Biochemist: Which surface of the target does this nanobody cover? The target is a Flavobacterium protein of the LprI lysozyme inhibitor family.

Target sequence: MSAQTQAEMNKSAYEDFKKADAELNRYYKKIIDVLDVNEKQLMVKAQKDWLKFRDSHCNFEIEQYKGGSISPLIFSTCLTERTNARIEDFKTILQDMNK

Starting nanobody: QVQLQESGGGLVQAGGSLRLSCAASGREIYIYEMGWYRQAPGKERELVATITSVGFTDYADSVRGRFTIARDNAKNTVYLQMNSLNPEDTAVYYCNAEAYDFDLGRRYDYWGQGTQVTVSS

Predicted starting complex, target first:
């Protein structure tokens, strides 16, 4: 195995984030497909606000690395961590709906 | 739904510069990625550059170092600065936006109508 460059690691971390984001949207669709109109409006707003939080929170986390070659890796990792946590929230919501 | 409004194309001499703009409008939509594709006569449409809402960019090898994509998220607008243009850059340039519709829980690709860029020798 050859050693990965920083650019290769940054790209790999971004691809991992894209996978997590796609999985999040898959769970999101499962939820909205079974909500009534009022519940759906609330969930749509909640998810849009959460996306803004994810972006702003991770921009805060990488501020100390701004300009460094490792900054994109840390940013993508932060996005993935926040996204996985939201997926767990959605799994709980779906589980509660099935009861 | 997203509507894309392109501007900035035209005729330019080789070595010159142009700046393309594309503004997206829509409600209840999160735009994940915006970018530019181009199609020269008799060729397939090809990627030029893309940028995500979080700032990650991708460029075709043929334009890397000469073109720069930038995005203003507040305006849902993407820009393509094209420097050191050569005749092989002549094409119709199309704006693209990949958006997620949170009401429908679906992803859509949206395309502009295209703007002509012509680079003369």
């Amino acid at each position: 195995m050859s050693a990965q460059t920083q650019a290769e690691m940054n790209k790999s971390a971004y691809e991992d984030f894209k996978k997590a984001d796609a999985e999040l949207n898959r769970y999101y669709k499962k939820i909205i497909d079974v909500l009534d109109v009022n519940e759906k409006q609330l969930m749509v707003k909640a998810q849009k606000d959460w996306l803004k939080f994810r972006d702003s929170h991770c921009n805060f986390e990488i501020e100390q690395y701004k300009g460094g070659s490792i900054s994109p890796l840390i940013f993508s990792t932060c996005l993935t961590e926040r996204t996985n946590a939201r997926i767990e929230d959605f799994k709980t919501i779906l589980q509660d709906m099935n009861k | 739904q997203v509507q894309l409004q392109e501007s900035g194309g035209g005729l330019v001499q080789a070595g010159g510069s142009l700046r393309l703009s594309c503004a997206a409008s829509g409600r209840e939509i999160y735009i994940y990625e915006m970018g530019w594709y181009r199609q020269a006569p008799g060729k397939e449409r090809e990627l030029v550059a893309t940028i995500t809402s979080v700032g990650f960019t991708d460029y075709a090898d043929s334009v890397r170092g000469r073109f720069t994509i930038a995005r203003d998220n507040a305006k849902n607008t993407v820009y393509l600065q094209m420097n050191s243009l050569n005749p092989e850059d002549t094409a119709v340039y199309y704006c693209n936006a990949e958006a997620y519709d949170f009401d429908l829980g679906r992803r859509y690709d949206y395309w502009g109508q295209g703007t002509q860029v012509t680079v003369s020798s």

Structural biologist: It covers a helical surface that mixes aromatic, aliphatic and charged side chains. Numbering runs sequentially along each chain, without an antibody scheme. The binder's CDR1 meets target D21, N25, K48, L51 and D55, while CDR2 lies against Y14, P72, F75 and L79. CDR3 reaches from N25 and Y28 across to V44 and L51. Every structure and outcome here is computed, and none has been confirmed by experiment.

Biochemist: What does F102W in the binder's CDR3 do?

Structural biologist: It underperforms the starting design in silico. F102 rests against target Y28, V44, Q47, K48 and L51, with a backbone hydrogen bond to Y28. The tryptophan mutant has no reliable predicted placement, so I can only suggest that its ring system is too large.

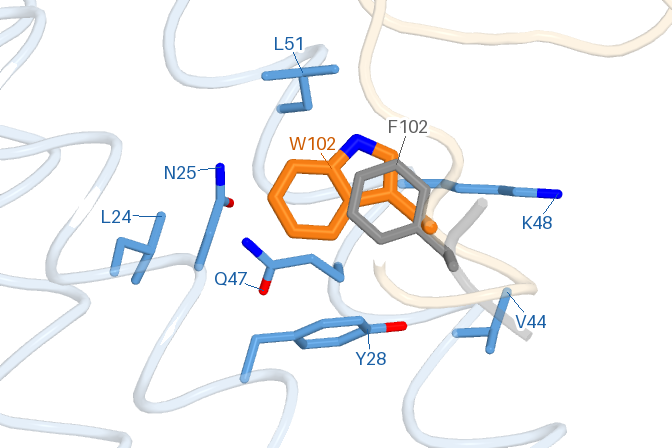
Binder mutation F102W, with the old side chain in gray, the new one in orange, and target residues including Y28, V44 and L51 in blue. In every panel, a dashed line is a polar contact in that particular model; the description keeps to bonds found in a majority of the models.

Biochemist: And F102L at the same position?

Structural biologist: This mutant is predicted to bind better and becomes the best design so far. Leucine gives up target V44 but keeps the other contacts, including the backbone hydrogen bond, and binder Y30 gains packing against target D55. A smaller hydrophobic side chain may settle more easily here.

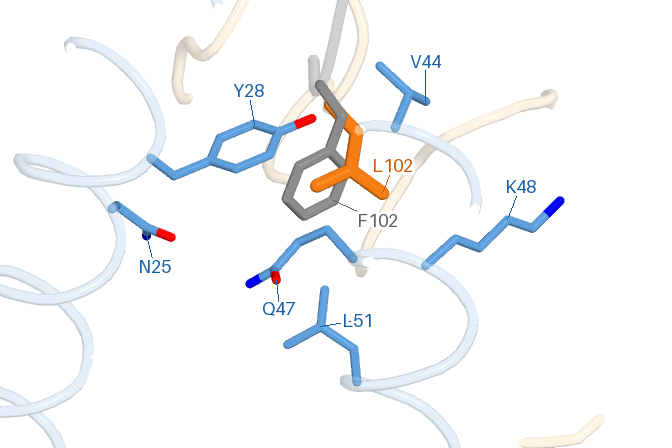
Binder mutation F102L among target Y28, Q47, K48 and L51.

Biochemist: With that leucine carried forward, how does L102Y compare?

Structural biologist: Computed binding goes down sharply. Tyrosine retains target Y28, Q47 and L51 but loses K48. Elsewhere, binder E28 comes away from target V44, and binder V54 from target L79. The larger, hydroxyl-bearing ring may shift how the nanobody sits.

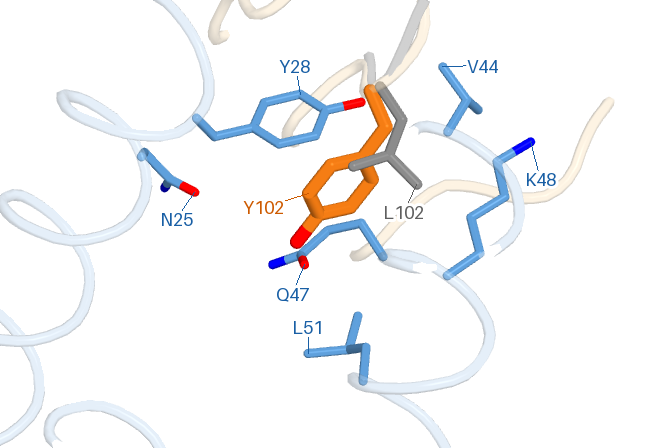
Binder mutation L102Y with target Y28, V44, K48 and L51.

Biochemist: What about Y100R, also in CDR3?

Structural biologist: It is predicted to destabilize the complex greatly. Y100 lies against target N25 and Y28. Arginine adds a salt bridge to D21 and a hydrogen bond to N25 but abandons Y28, and binder Y32 loses its own bond to N25. The new polar contacts apparently cannot make up for those losses.

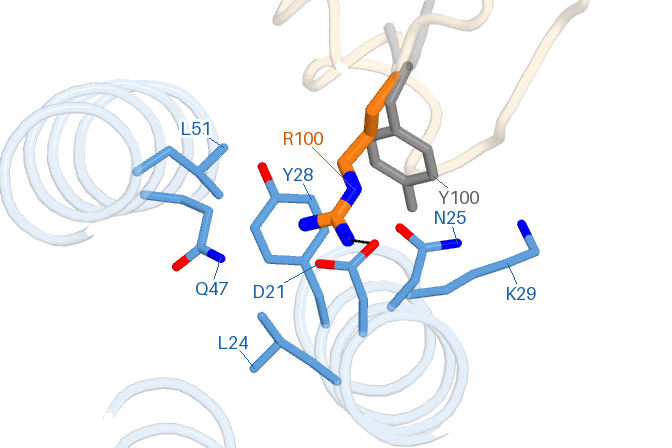
Binder mutation Y100R near target D21, N25 and Y28.

Biochemist: How does G105R fare in that loop?

Structural biologist: It underperforms by a wide margin in silico. G105 only grazes target Y28, K29 and I32, and the mutant cannot be placed with confidence. Crowding, repulsion from K29 or loss of glycine's backbone freedom could be responsible, but there are no dependable contacts to tell them apart.

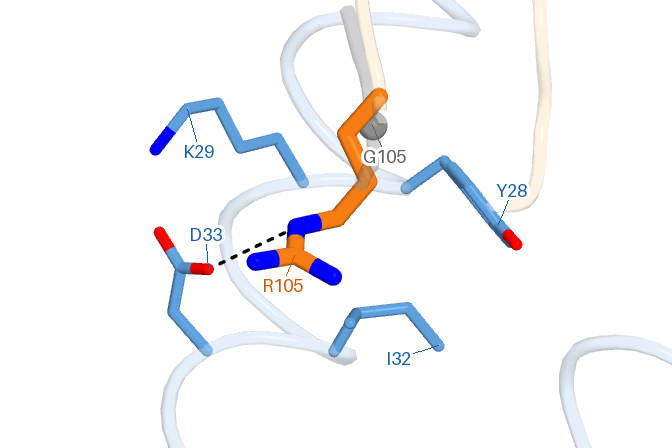
Binder mutation G105R beside target Y28, K29 and I32.

Biochemist: What happens with Y100F?

Structural biologist: Computed binding is essentially unchanged, so tyrosine stays. Phenylalanine sits against target N25 and Y28 just as tyrosine does, which suggests that the hydroxyl contributes little.

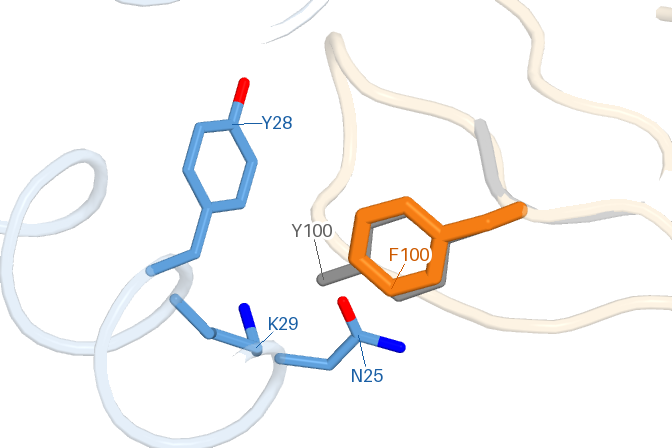
Binder mutation Y100F with target N25, Y28 and K29.

Biochemist: Over in CDR2, what does T52D do?

Structural biologist: It is predicted to bind about equally well and is not kept. Aspartate preserves threonine's contact with target Y14 and adds a hydrogen bond to it. Binder F56 gains target N10, while binder V54 loses target L79. The new bond may only repay the cost of stripping water from a charged group.

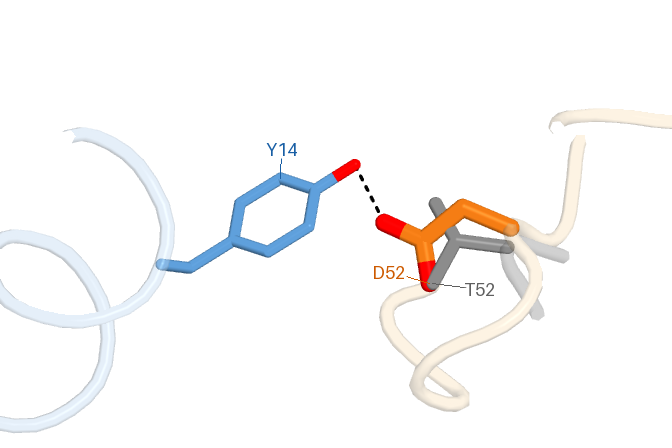
Binder mutation T52D next to target Y14.

Biochemist: And Y32F in CDR1?

Structural biologist: That mutant is predicted to bind worse. The ring still touches target D21, but the hydrogen bonds from Y32 to D21 and N25 disappear. Unlike the hydroxyl of binder Y100, this one has polar partners and appears to matter.

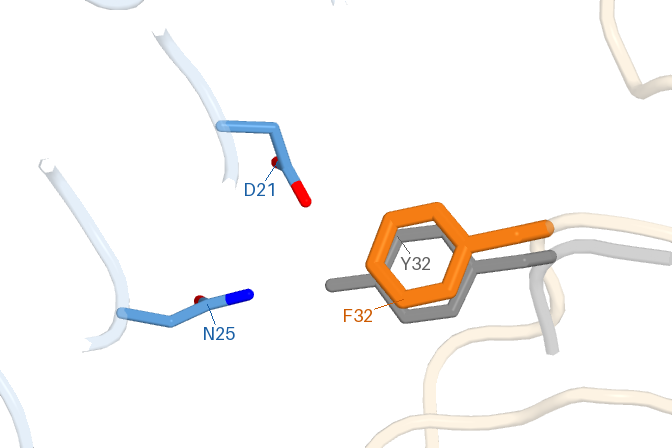
Binder mutation Y32F facing target D21 and N25.

Biochemist: What is the result of L102K?

Structural biologist: Computed binding falls steeply. Leucine nestles among target Y28, Q47, K48 and L51, whereas lysine yields no trustworthy arrangement of the complex. A positive charge plausibly fits poorly against a largely nonpolar patch beside K48.

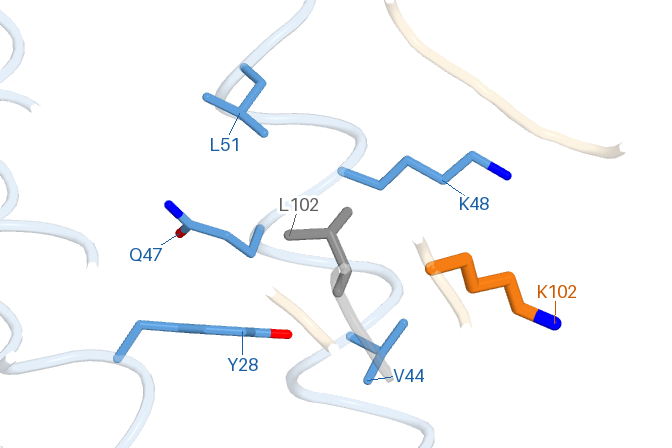
Binder mutation L102K among target Y28, Q47, K48 and L51.

Biochemist: How about T52A?

Structural biologist: It performs on a par with the best design so far in silico, and threonine remains. Alanine reduces the packing against target Y14 to a glancing touch, so this particular contact seems dispensable.

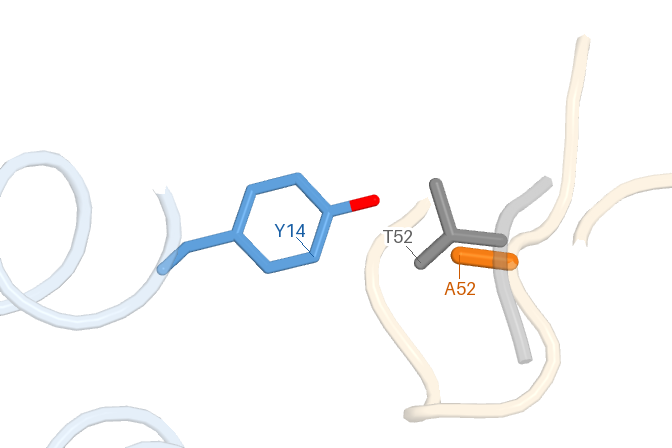
Binder mutation T52A beside target Y14.

Biochemist: What does F56Y do in the same loop?

Structural biologist: Predicted binding holds steady, and the mutation is not adopted. F56 contacts target Y14 and P72, while tyrosine keeps only P72 and makes no new hydrogen bond to the target. The contacts do not explain why that loss costs nothing evident.

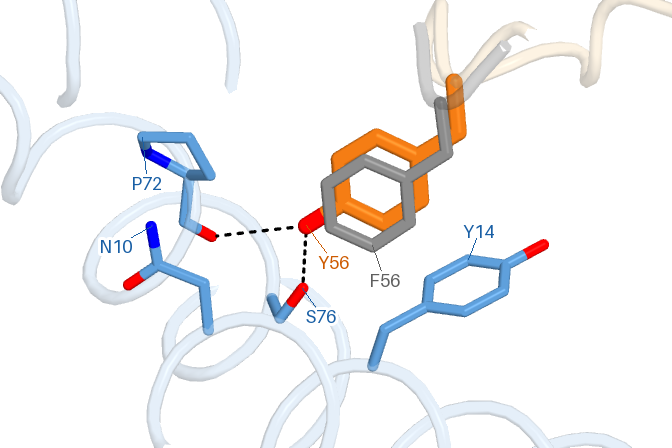
Binder mutation F56Y near target N10, Y14 and P72.

Biochemist: And Y100T, back in CDR3?

Structural biologist: It underperforms in silico. Threonine loses target Y28 and scarcely reaches N25. Binder G105 gains a backbone hydrogen bond to N25, but binder Y32 loses its bond there, packing on target Q47 and L79 is lost, and binder R106 approaches the like-charged target K29. Together with the arginine and phenylalanine mutants, this points to a need for an aromatic ring at position 100.

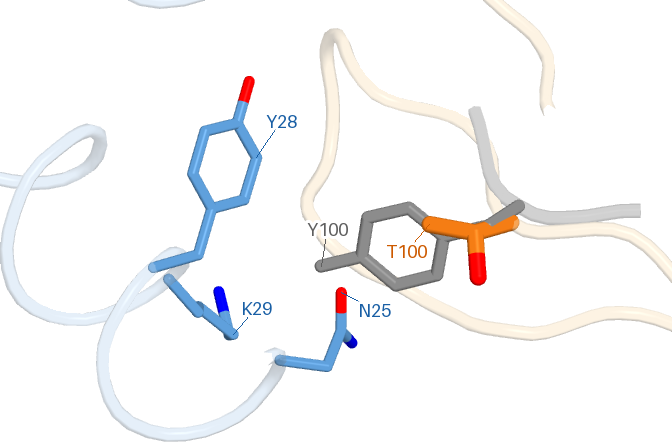
Binder mutation Y100T with target N25, Y28 and K29.

Biochemist: How does S53L in CDR2 turn out?

Structural biologist: Computed binding goes up, making this the best design so far. Serine only brushes target F75, whereas leucine reaches the ring of F17. Binder Y30 also gains a hydrogen bond to target R54, and binder F56 meets target N10, although contacts with target L79 and Q47 are lost. Covering F17 with a nonpolar side chain is a likely source of the gain.

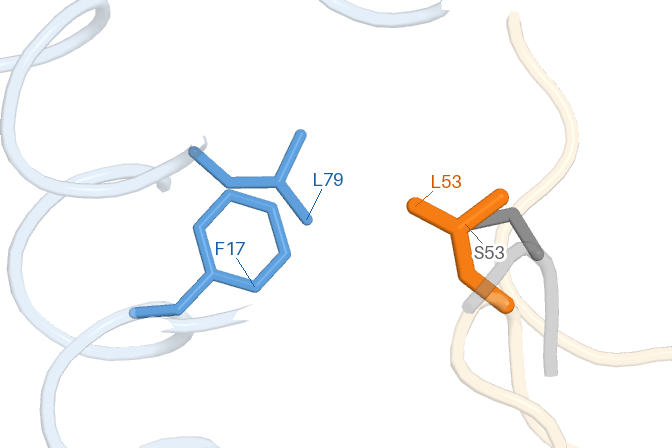
Binder mutation S53L with target F17 and L79.

Biochemist: With L53 and L102 in place, what does F56L do?

Structural biologist: It is predicted to stabilize the complex and joins the best design so far. In this background, F56 touches target N10, K11, Y14 and P72, and leucine keeps all but K11. The contacts alone do not account for the improvement, though a compact aliphatic group may fit more comfortably than a rigid ring.

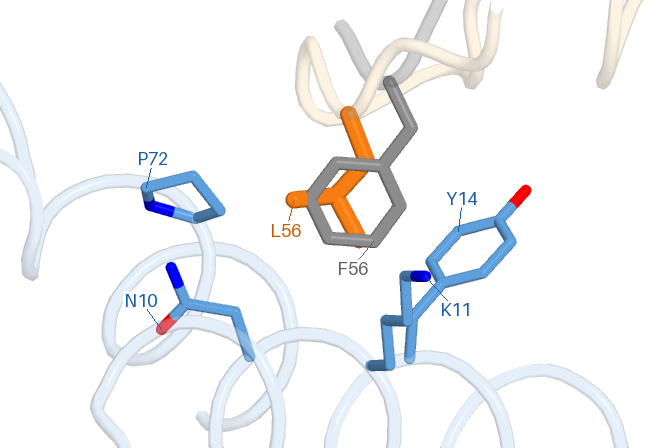
Binder mutation F56L among target N10, K11, Y14 and P72.

Biochemist: What about T52I on that design?

Structural biologist: This mutant is predicted to bind worse. Isoleucine still touches target Y14, but binder E33 loses its hydrogen bond to that tyrosine and binder L56 loses its packing there. Since alanine and aspartate are tolerated in an earlier background, I suspect that the added bulk disturbs these neighbors.

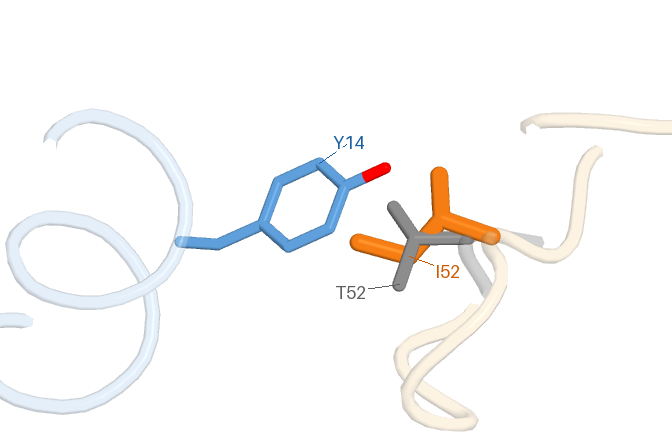
Binder mutation T52I next to target Y14.

Biochemist: How does L104E in CDR3 compare?

Structural biologist: It makes no appreciable difference in silico, so leucine is retained. L104 lies at the fringe of target K29 and I32. Glutamate makes a backbone hydrogen bond to K29 but no salt bridge, consistent with a side chain that contributes little to the interface.

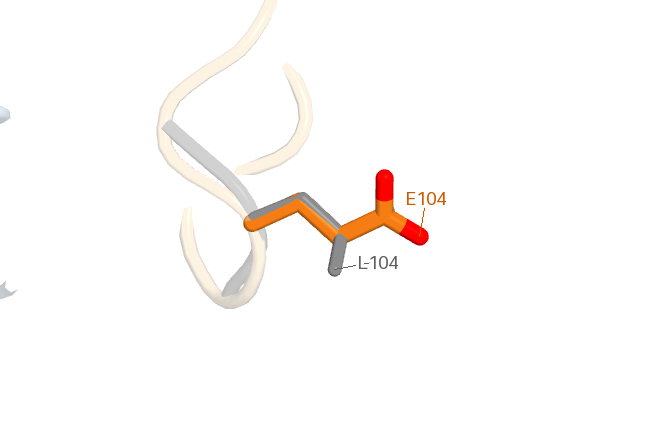
Binder mutation L104E, with no target residue near enough to be drawn.

Biochemist: What happens with Y30R in CDR1?

Structural biologist: It is predicted to bind far worse. Y30 lies against target L51 and D55 and hydrogen bonds to R54 and D55. Arginine keeps L51 and forms a salt bridge with D55, but brings its positive charge close to R54. Binder E33 also loses its bond to target Y14, and binder L53 leaves target F17. Repulsion and the missing ring probably outweigh the salt bridge.

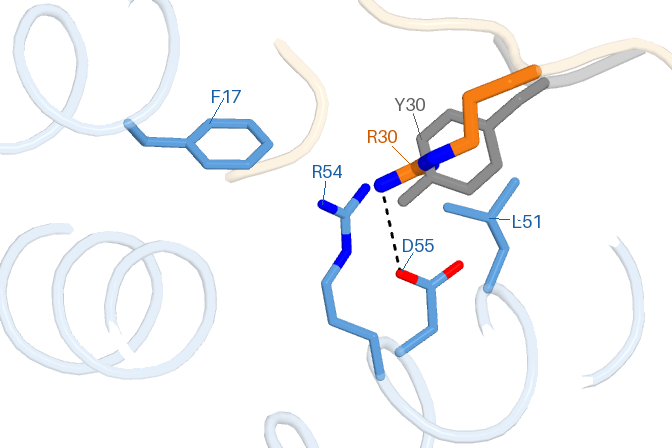
Binder mutation Y30R near target F17, L51, R54 and D55.

Biochemist: And V54I in CDR2?

Structural biologist: Computed binding stays level, and valine is kept. Either side chain contacts target Y14, P72 and F75. Binder L53 gains packing and a backbone hydrogen bond with Y14, yet the extra carbon seems merely tolerated.

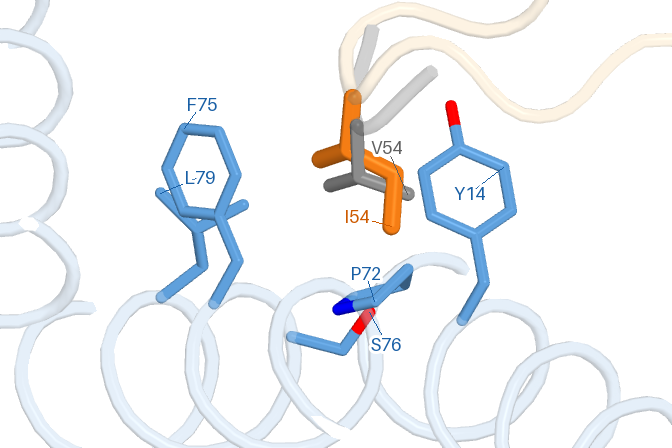
Binder mutation V54I among target Y14, P72 and F75.

Biochemist: Which design is best overall?

Structural biologist: The one carrying S53L, F56L and F102L, which far outperforms the starting nanobody in silico and has a confidently predicted interface.

Final sequence: QVQLQESGGGLVQAGGSLRLSCAASGREIYIYEMGWYRQAPGKERELVATITLVGLTDYADSVRGRFTIARDNAKNTVYLQMNSLNPEDTAVYYCNAEAYDLDLGRRYDYWGQGTQVTVSS

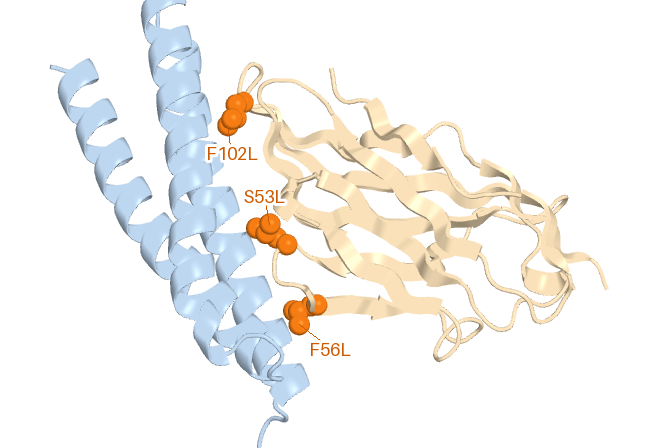
The whole final complex, with the target in pale blue, the binder in pale orange, and the side chains changed by S53L, F56L and F102L as orange spheres.

Biochemist: So what does this target want from a binder?

Structural biologist: The predictions favor medium-sized hydrophobic side chains on its nonpolar patches. Leucine suits binder position 102 against target Y28, K48 and L51, position 53 against F17, and position 56 against N10, Y14 and P72. Valine or isoleucine serves at position 54, beside target F75.

They also favor keeping particular aromatics. Binder position 100 takes tyrosine or phenylalanine against target N25 and Y28. Tyrosine at position 32 supplies a hydroxyl for target D21 and N25, and tyrosine at 30 combines packing with hydrogen bonds to R54 and D55. Around these, the modelled interface pairs binder E28 with target K48, binder R107 with target D21, and binder E33 with target Y14, although no mutant tests those binder residues directly.

Binder position 104 accepts leucine or glutamate, and 52 is tolerant while it stays small. The predictions argue against tryptophan, tyrosine or lysine at 102, isoleucine at 52, threonine at 100 and phenylalanine at 32. They strongly disfavor arginine at 30, 100 or 105, even where it offers a new salt bridge.